# Substitution trials on a minibinder for an SCP domain-containing protein

The target is an SCP domain-containing protein from Bacteroidota.

Target sequence: MLFLLFTASCSAEEPGDELMFSRSKLLREVNSARNKGRFCGTKWYKAVNPVKWNQQLELAARDHSKDMFDNQFFSHTGSDGKNVDDRIYTQHYFWSACGENVAYGALYEDEVMKEWLKSPGHCVNIMNPAYTEMGAWLTGMYWTQVFAKPQ

Starting minibinder sequence: DDNENDFSDEALVKLLMSIVKDDPASDEEKEEVKETLKAILKKMTPSQKKDAKRLIRYLKNNADPSKPKIKLARKILHSLKHLPLGKVKVEQ

This is the structural model for those sequences.
């Protein structure tokens, strides 16, 4: 999706979208969590298959993290009233299952993963056997983590 | 042209103020941004100042040029106020 960008402010056409996080580190932490049994709250979840990183899910996560930062709110519902399923569809990812975790206030992958795994509902999303792919984004301390299974 | 290894309050103030250098906001508004950052930095550890610099630099480099830079600086300050608190919120 390379197209018209900030041509007046940058000397290069290639977008230099630097990440504030490591895709590989976050993916490794998710799959380390999925690779062994654990409690989510009081319910036991057995080990599940790893997920793969997906660029369309990443872009859906990017849209939401930027929305939360730009408009200074914290919610699964975007400023346009849309939710994760709409955002994934907008990226031309046709899901049969999807889920989302959001967080605010962490700058590092291990910090945000620790808090998500401590929260039963977020832990359930991470441990969900239906999901095969994920993406995530961090903007201004707003994390969005998206899981899905394609149709 | 900032020094990657300079995490002094002066360096962080200079970095944030570079965001609003050419913004049409009043001198009073820009001074408020500067003084707010100084107050926040007094509450930070050296490690938190490194994190603050990384956050400011990232948001500066990825700013939407069509949006007012003074608003970006204020959003950055809002995030930085949270950093010394060390709290992470999650949303079900």
């Amino acid at each position: 999706m390379l197209f018209l960008l900030f041509t007046a402010s940058c000397s290069a056409e290639e977008p230099g979208d630097e990440l504030m996080f490591s895709r590989s580190k976050l993916l490794r932490e998710v799959n380390s969590a999925r690779n062994k049994g654990r409690f989510c709250g009081t319910k036991w979840y057995k080990a599940v298959n790893p997920v793969k990183w997906n660029q369309q899910l990443e872009l859906a996560a990017r849209d939401h993290s930027k929305d939360m930062f730009d408009n200074q709110f914290f919610s699964h519902t975007g400023s346009d009233g849309k939710n994760v399923d709409d955002r994934i569809y907008t990226q031309h990812y046709f899901w049969s299952a999807c889920g989302e975790n959001v967080a605010y206030g962490a700058l590092y992958e291990d910090e945000v993963m620790k808090e998500w795994l401590k929260s039963p509902g977020h832990c359930v999303n991470i441990m969900n056997p239906a999901y095969t792919e994920m993406g995530a984004w961090l903007t201004g301390m707003y994390w969005t983590q998206v899981f899905a299974k394609p149709q | 042209d900032d020094n990657e290894n300079d995490f002094s309050d002066e360096a962080l103030v200079k970095l944030l103020m570079s965001i609003v250098k050419d913004d049409p906001a009043s001198d009073e508004e820009k001074e408020e941004v500067k003084e707010t950052l100084k107050a926040i930095l007094k509450k930070m550890t050296p490690s938190q100042k490194k994190d603050a610099k990384r956050l400011i630099r990232y948001l500066k480099n990825n700013a939407d040029p069509s949006k007012p830079k003074i608003k970006l600086a204020r959003k950055i300050l809002h995030s930085l106020k949270h950093l010394p608190l060390g709290k992470v919120k999650v949303e079900q």

All structures and binding effects described here are computed predictions, not measurements.

## Trial 1: H82Q/K89L

H82Q/K89L, in the binder's helix 4 and strand, is predicted to bind better than the start and becomes the working design. Q82 keeps the histidine's contacts with target Y104 and G105 and adds M141. L89, like the lysine, lies against target F74 and Y104 and shares a backbone hydrogen bond with Y104. Leucine plausibly suits these aromatic neighbours, but either substitution could account for the gain.

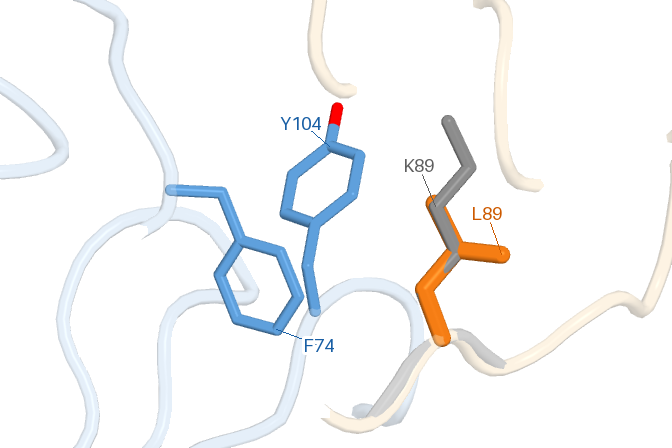
Binder K89L with target F74 and Y104, showing the old side chain in gray, the new one in orange and target residues in blue. These views use one predicted model apiece and draw its polar contacts as dashes; some don't hold up in repeat predictions, and the text doesn't count them.

## Trial 2: L89P/Q92G

With L89P/Q92G, in the strand and at the C-terminus, the design is far less likely to bind, by the model, and the pair is dropped. No reliable bound arrangement emerges. Proline lacks an amide hydrogen and restricts the backbone, so it may disrupt the strand's pairing with target Y104. Glycine removes a glutamine that hydrogen-bonds to target S119 and touches H122, which could also contribute.

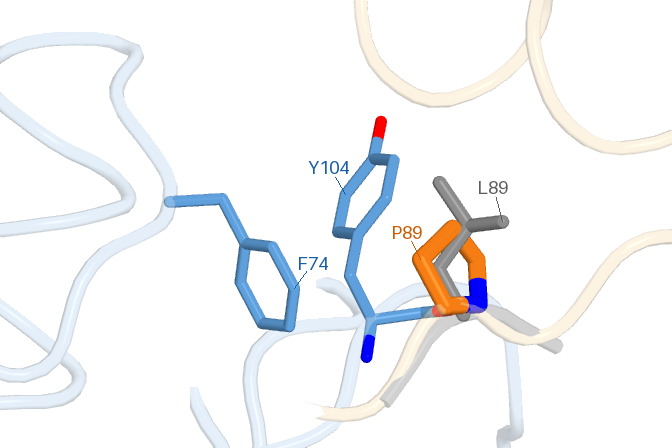
Binder L89P with target F74 and Y104.

## Trial 3: V88I

V88I, in the loop before the binder's strand, leaves predicted binding about the same. Isoleucine retains the valine's contacts with target A106 and E115 and also reaches E111. The site appears to have room for an extra carbon without rewarding it, and the working design keeps valine.

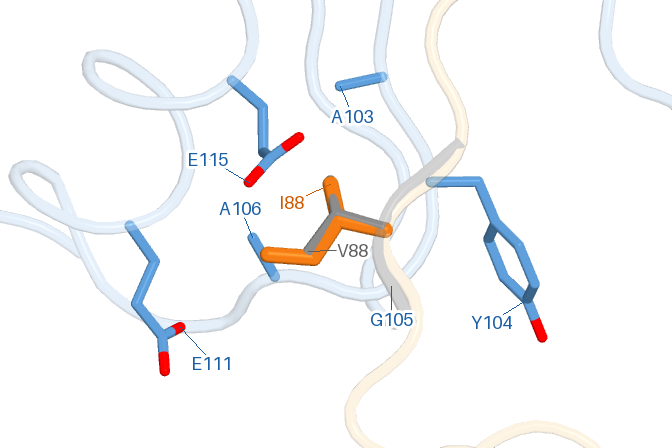
Binder V88I near target A106, E111 and E115.

## Trial 4: K87F/V88H

K87F/V88H, in the same loop, ranks far lower and is discarded. In the working design, K87 only grazes target Y104 and G105, while V88 rests against target A106 and E115. The variant cannot be placed on the target with confidence, so there are no new contacts to compare. Adjacent rings may crowd or reshape the loop, though their separate effects are unknown.

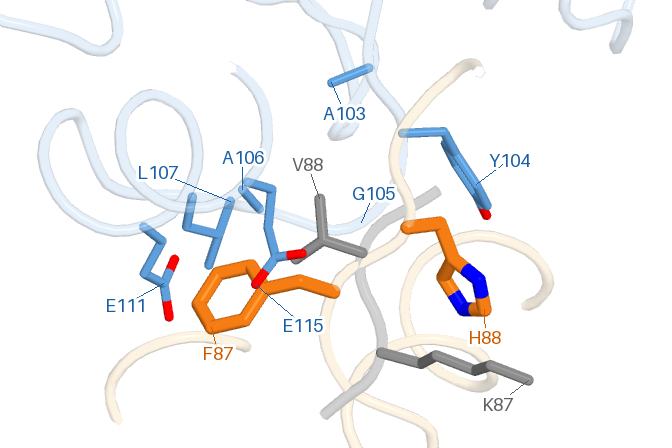
Binder K87F/V88H laid onto the earlier design's pose, near target Y104, G105, A106 and E115.

## Trial 5: Y58V

Y58V, in the binder's helix 3, is predicted to bind more tightly and is carried forward. Tyrosine touches target E18, L19 and M20 and hydrogen-bonds to the E18 backbone. Valine still touches E18 and M20 but gives up the rest. These losses do not explain the gain; a compact side chain may simply fit more easily beside this target loop.

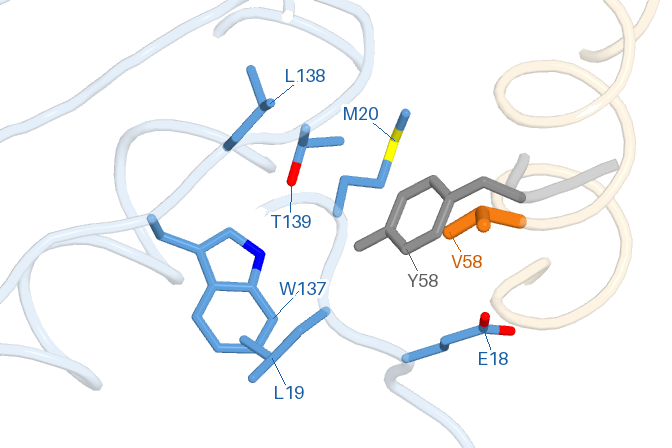
Binder Y58V beside target E18, L19 and M20.

## Trial 6: V58K

V58K, at the same helix 3 position, is expected to hurt binding, so valine stays. Lysine keeps the contacts with target E18 and M20 and forms a salt bridge with E18, while binder N62 reaches target G16. However, binder R54 and L55 no longer nestle against target M20, and binder Q82 loses target G105. The salt bridge may not repay the disturbance caused by a longer side chain.

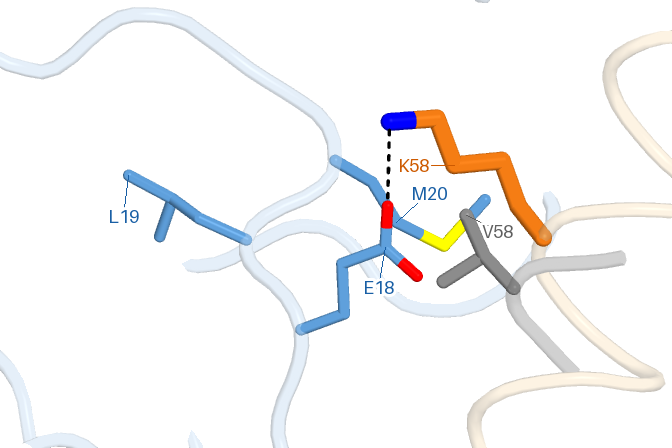
Binder V58K beside target E18, L19 and M20.

## Trial 7: N62H

N62H, further along helix 3, ranks lower and is not kept. Asparagine contacts target D17 and E18 and hydrogen-bonds to the E18 backbone. Histidine instead meets target K66 and F69 and hydrogen-bonds to D70. Binder K67 loses its salt bridge with target D70, while binder H78 gains a backbone hydrogen bond with target Y104. Letting go of the target's E18 loop is a plausible cause of the decline.

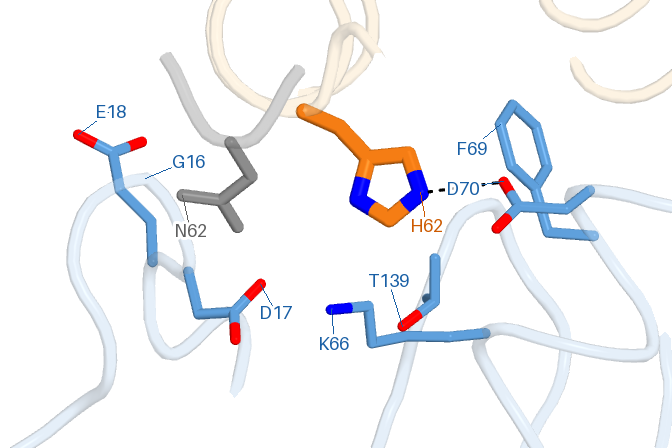
Binder N62H among target D17, E18, K66, F69 and D70.

## Trial 8: I76E

With I76E in helix 4, the design is predicted to bind far more weakly, and isoleucine stays. Both side chains only brush target F69, so direct contact explains little. Elsewhere, binder R54 no longer rests against target M20, and binder Q82 loses target G105 and M141. One inference is that isoleucine supports the binder's own helix packing, which a charged group unsettles.

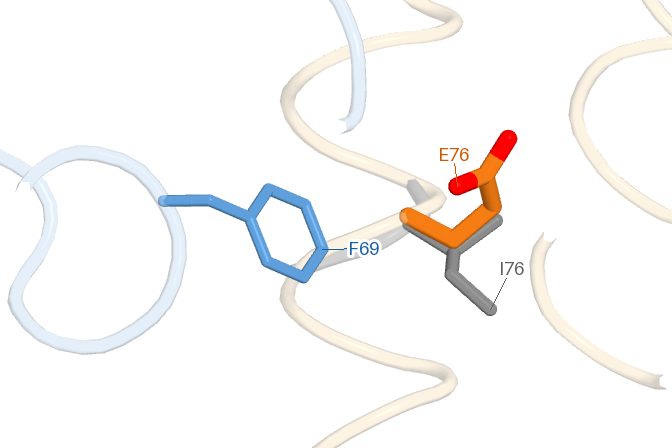
Binder I76E near target F69.

## Trial 9: S79D

S79D, also in helix 4, is expected to help binding and enters the working design. Serine touches target M141 and hydrogen-bonds to the G140 backbone. Aspartate sits against target F69, Y104 and M141, with hydrogen bonds to Y104 and the M141 backbone. Neighbouring binder H78 gains a hydrogen bond to target Q72 and settles against Y104. A carboxylate can accept hydrogen bonds through either oxygen, which probably helps it bridge these parts of the target.

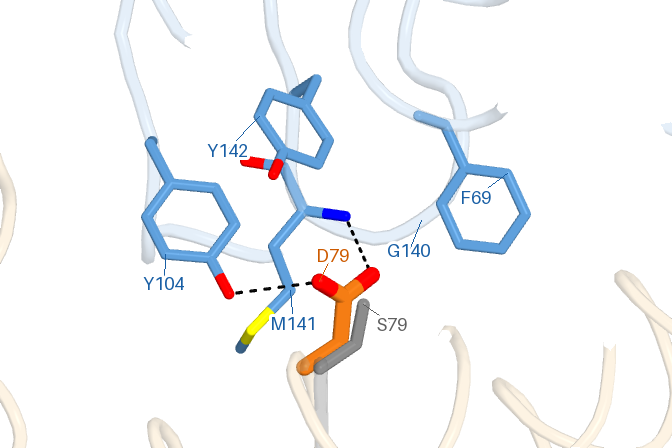
Binder S79D among target F69, Y104, G140 and M141.

## Trial 10: D79N

D79N, at the same site, is predicted to bind worse, so aspartate remains. Asparagine preserves the contacts with target F69 and M141, including the backbone hydrogen bond, but loses Y104. Binder H78 also loses target Y104 and now touches Q72 without a hydrogen bond. Since the two side chains are nearly the same size, the preference probably reflects aspartate's charge or its extra acceptor oxygen.

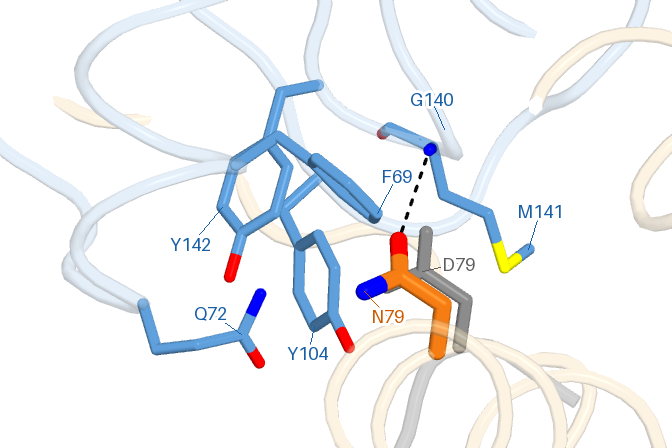
Binder D79N among target F69, Q72, Y104 and M141.

## Trial 11: L59M/V88I

L59M/V88I, in helix 3 and the loop before the strand, ranks about level with the working design and is not adopted. Methionine keeps the leucine's contact with target F69 and trades G140 for T139. Isoleucine again adds target E111, while binder H78 no longer lies against target Y104. As V88I alone is neutral in trial 3, methionine also seems tolerated.

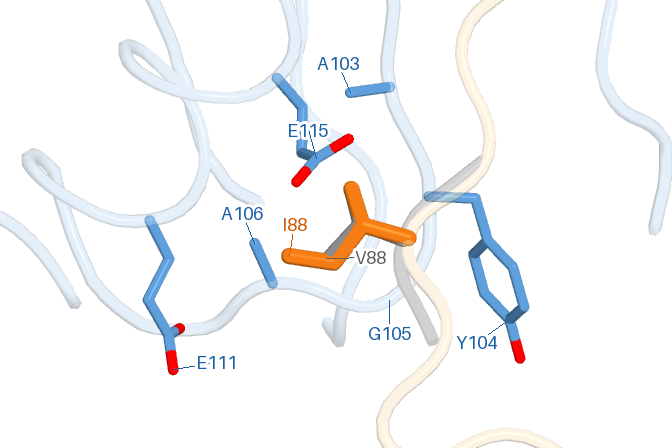
Binder V88I with target A106, E111 and E115.

## Trial 12: E91Y

E91Y, in the binder's strand, is about as likely to bind, by the model, and glutamate is retained. Both residues contact target F74, H76 and V102 and make a backbone hydrogen bond with H122. Tyrosine adds target S75 and has a backbone hydrogen bond with V102 in place of H76. Binder H78 loses its hydrogen bond to target Q72. With such different side chains faring alike, reach may matter more here than charge.

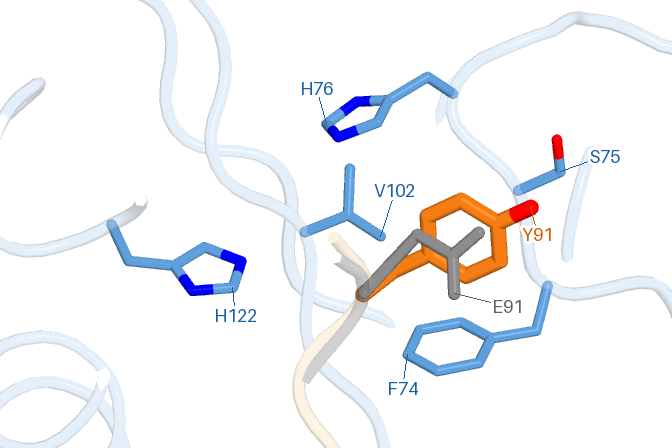
Binder E91Y with target F74, S75, H76, V102 and H122.

## Trial 13: L72M/K75N

L72M/K75N, in helix 4, makes little difference to predicted binding, and the working design stands. M72 meets target F69 as leucine does. N75 keeps the lysine's contacts with target F69 and Q72 and its hydrogen bond to the D70 backbone, trading other contact with D70 for a bond to the F69 backbone. Binder K71 also bonds to the target D70 backbone, but binder H78 and Q82 ease away from target Y104 and M141, respectively. The gains and losses may cancel.

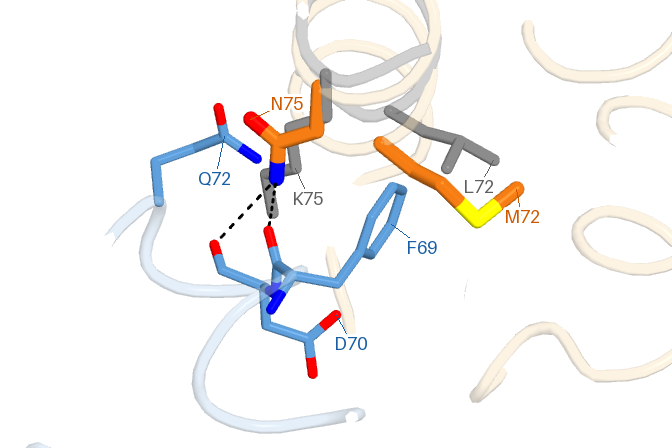
Binder L72M/K75N beside target F69, D70 and Q72.

## Trial 14: D51L

D51L, in helix 3, is predicted to bind more weakly and is set aside. Aspartate lies against target L107 and Y108 and hydrogen-bonds to Y108. Leucine touches only Y108, and its side chain cannot form that bond. Although these target neighbours are largely hydrophobic, the site seems to prefer a polar partner for the tyrosine.

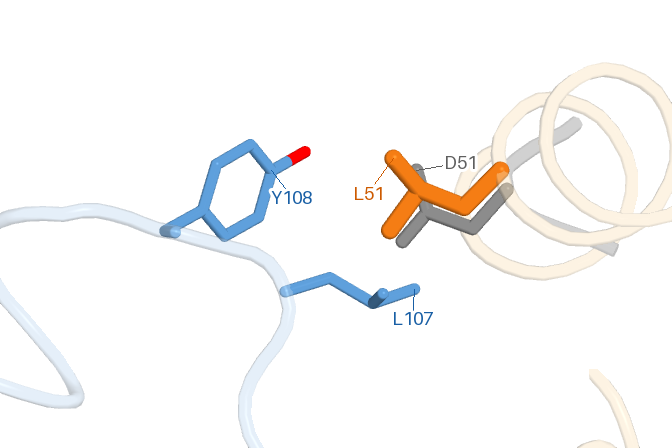
Binder D51L beside target L107 and Y108.

## Trial 15: D79S/L89K

D79S/L89K, which restores starting residues in helix 4 and the strand, ranks lower and is not carried forward. S79 touches only target M141 and lacks the aspartate's hydrogen bonds, while binder H78 loses its links to target Q72 and Y104. K89 keeps target F74 and the backbone pairing with Y104 but otherwise loses contact with that tyrosine. The result agrees with the preference for aspartate in trials 9 and 10, while the share due to L89K remains unresolved.

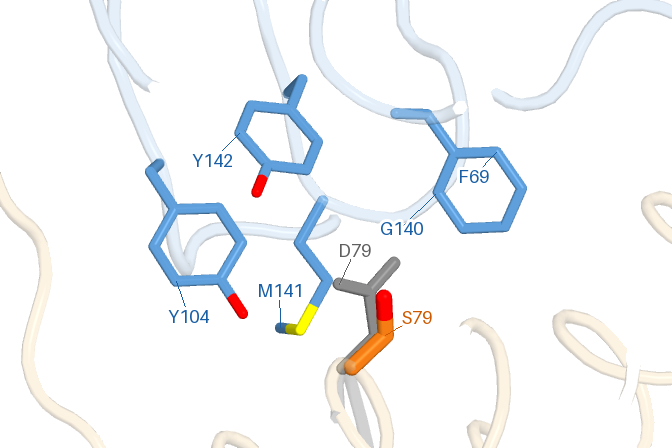
Binder D79S among target F69, Y104, G140 and M141.

## Trial 16: K67A

K67A, in the loop between helices 3 and 4, is expected to have little effect, and lysine stays. Alanine gives up the salt bridge with target D70 and finds no lasting contact of its own, while binder L55 loses target M20. The salt bridge appears dispensable, perhaps because water competes well for these charges.

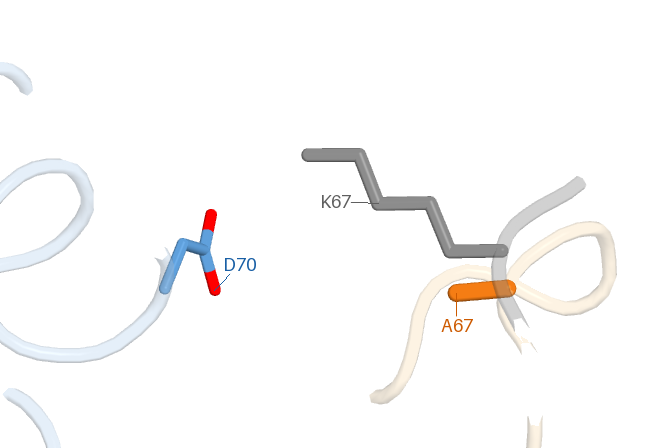
Binder K67A near target D70.

## Trial 17: D79N/E91D

With D79N/E91D, in helix 4 and the strand, the design is predicted to bind worse, and neither substitution is kept. Binder N79 and H78 again lose target Y104. The shorter D91 touches only target H122, giving up F74, H76, V102 and the glutamate's backbone hydrogen bonds. The binder's K67 salt bridge also disappears, and new contacts from binder N62, V90 and Q92 apparently do not compensate. D79N ranks lower on its own, so the cost of E91D is uncertain.

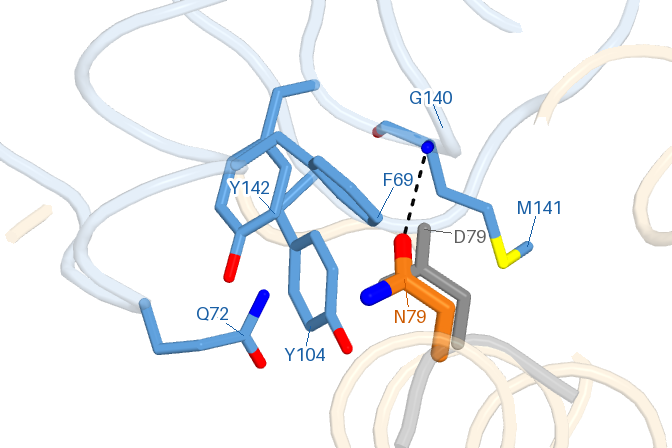
Binder D79N with target F69, Q72, Y104 and M141.

## The final design

The best design overall is the working design from trial 9, carrying Y58V/S79D/H82Q/K89L. It ranks far higher than the start, and its interface is predicted with confidence.

Final sequence: DDNENDFSDEALVKLLMSIVKDDPASDEEKEEVKETLKAILKKMTPSQKKDAKRLIRVLKNNADPSKPKIKLARKILHDLKQLPLGKVLVEQ

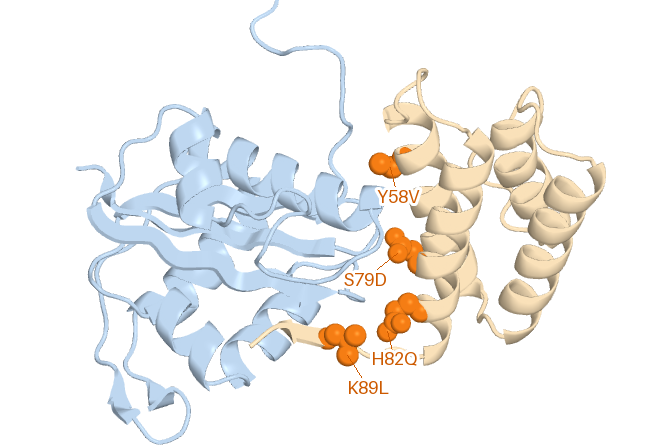
The whole final complex, with the target in pale blue, the binder in pale orange and side chains that differ from the start as orange spheres.

## What this target wants from a binder

The predictions favor a binder that engages target Y104 from both a helix and a strand. In helix 4, the clearest preference is aspartate at position 79, over serine or asparagine. It hydrogen-bonds to target Y104 and the M141 backbone and appears to help binder H78 engage the target. Glutamine at 82 and leucine at 89 are favored as a pair. The strand pairs with the target Y104 backbone, sets binder V90 against target E115, W116 and H122, and accepts glutamate or tyrosine at 91.

In helix 3, the predictions favor a hydrogen-bonding aspartate at 51 facing target Y108, with a compact valine at 58 and asparagine at 62 along the target's E18 loop. Hydrophobic residues at binder positions 59 and 72 cover target F69, and valine or isoleucine serves at 88.

The modelled results argue against glutamate at binder position 76, leucine at 51, tyrosine or lysine at 58, histidine at 62, and the pairs L89P/Q92G and K87F/V88H. Salt bridges alone are a poor guide here: the design that gains one with target E18 ranks lower, and removing the lysine that pairs with target D70 barely changes predicted binding.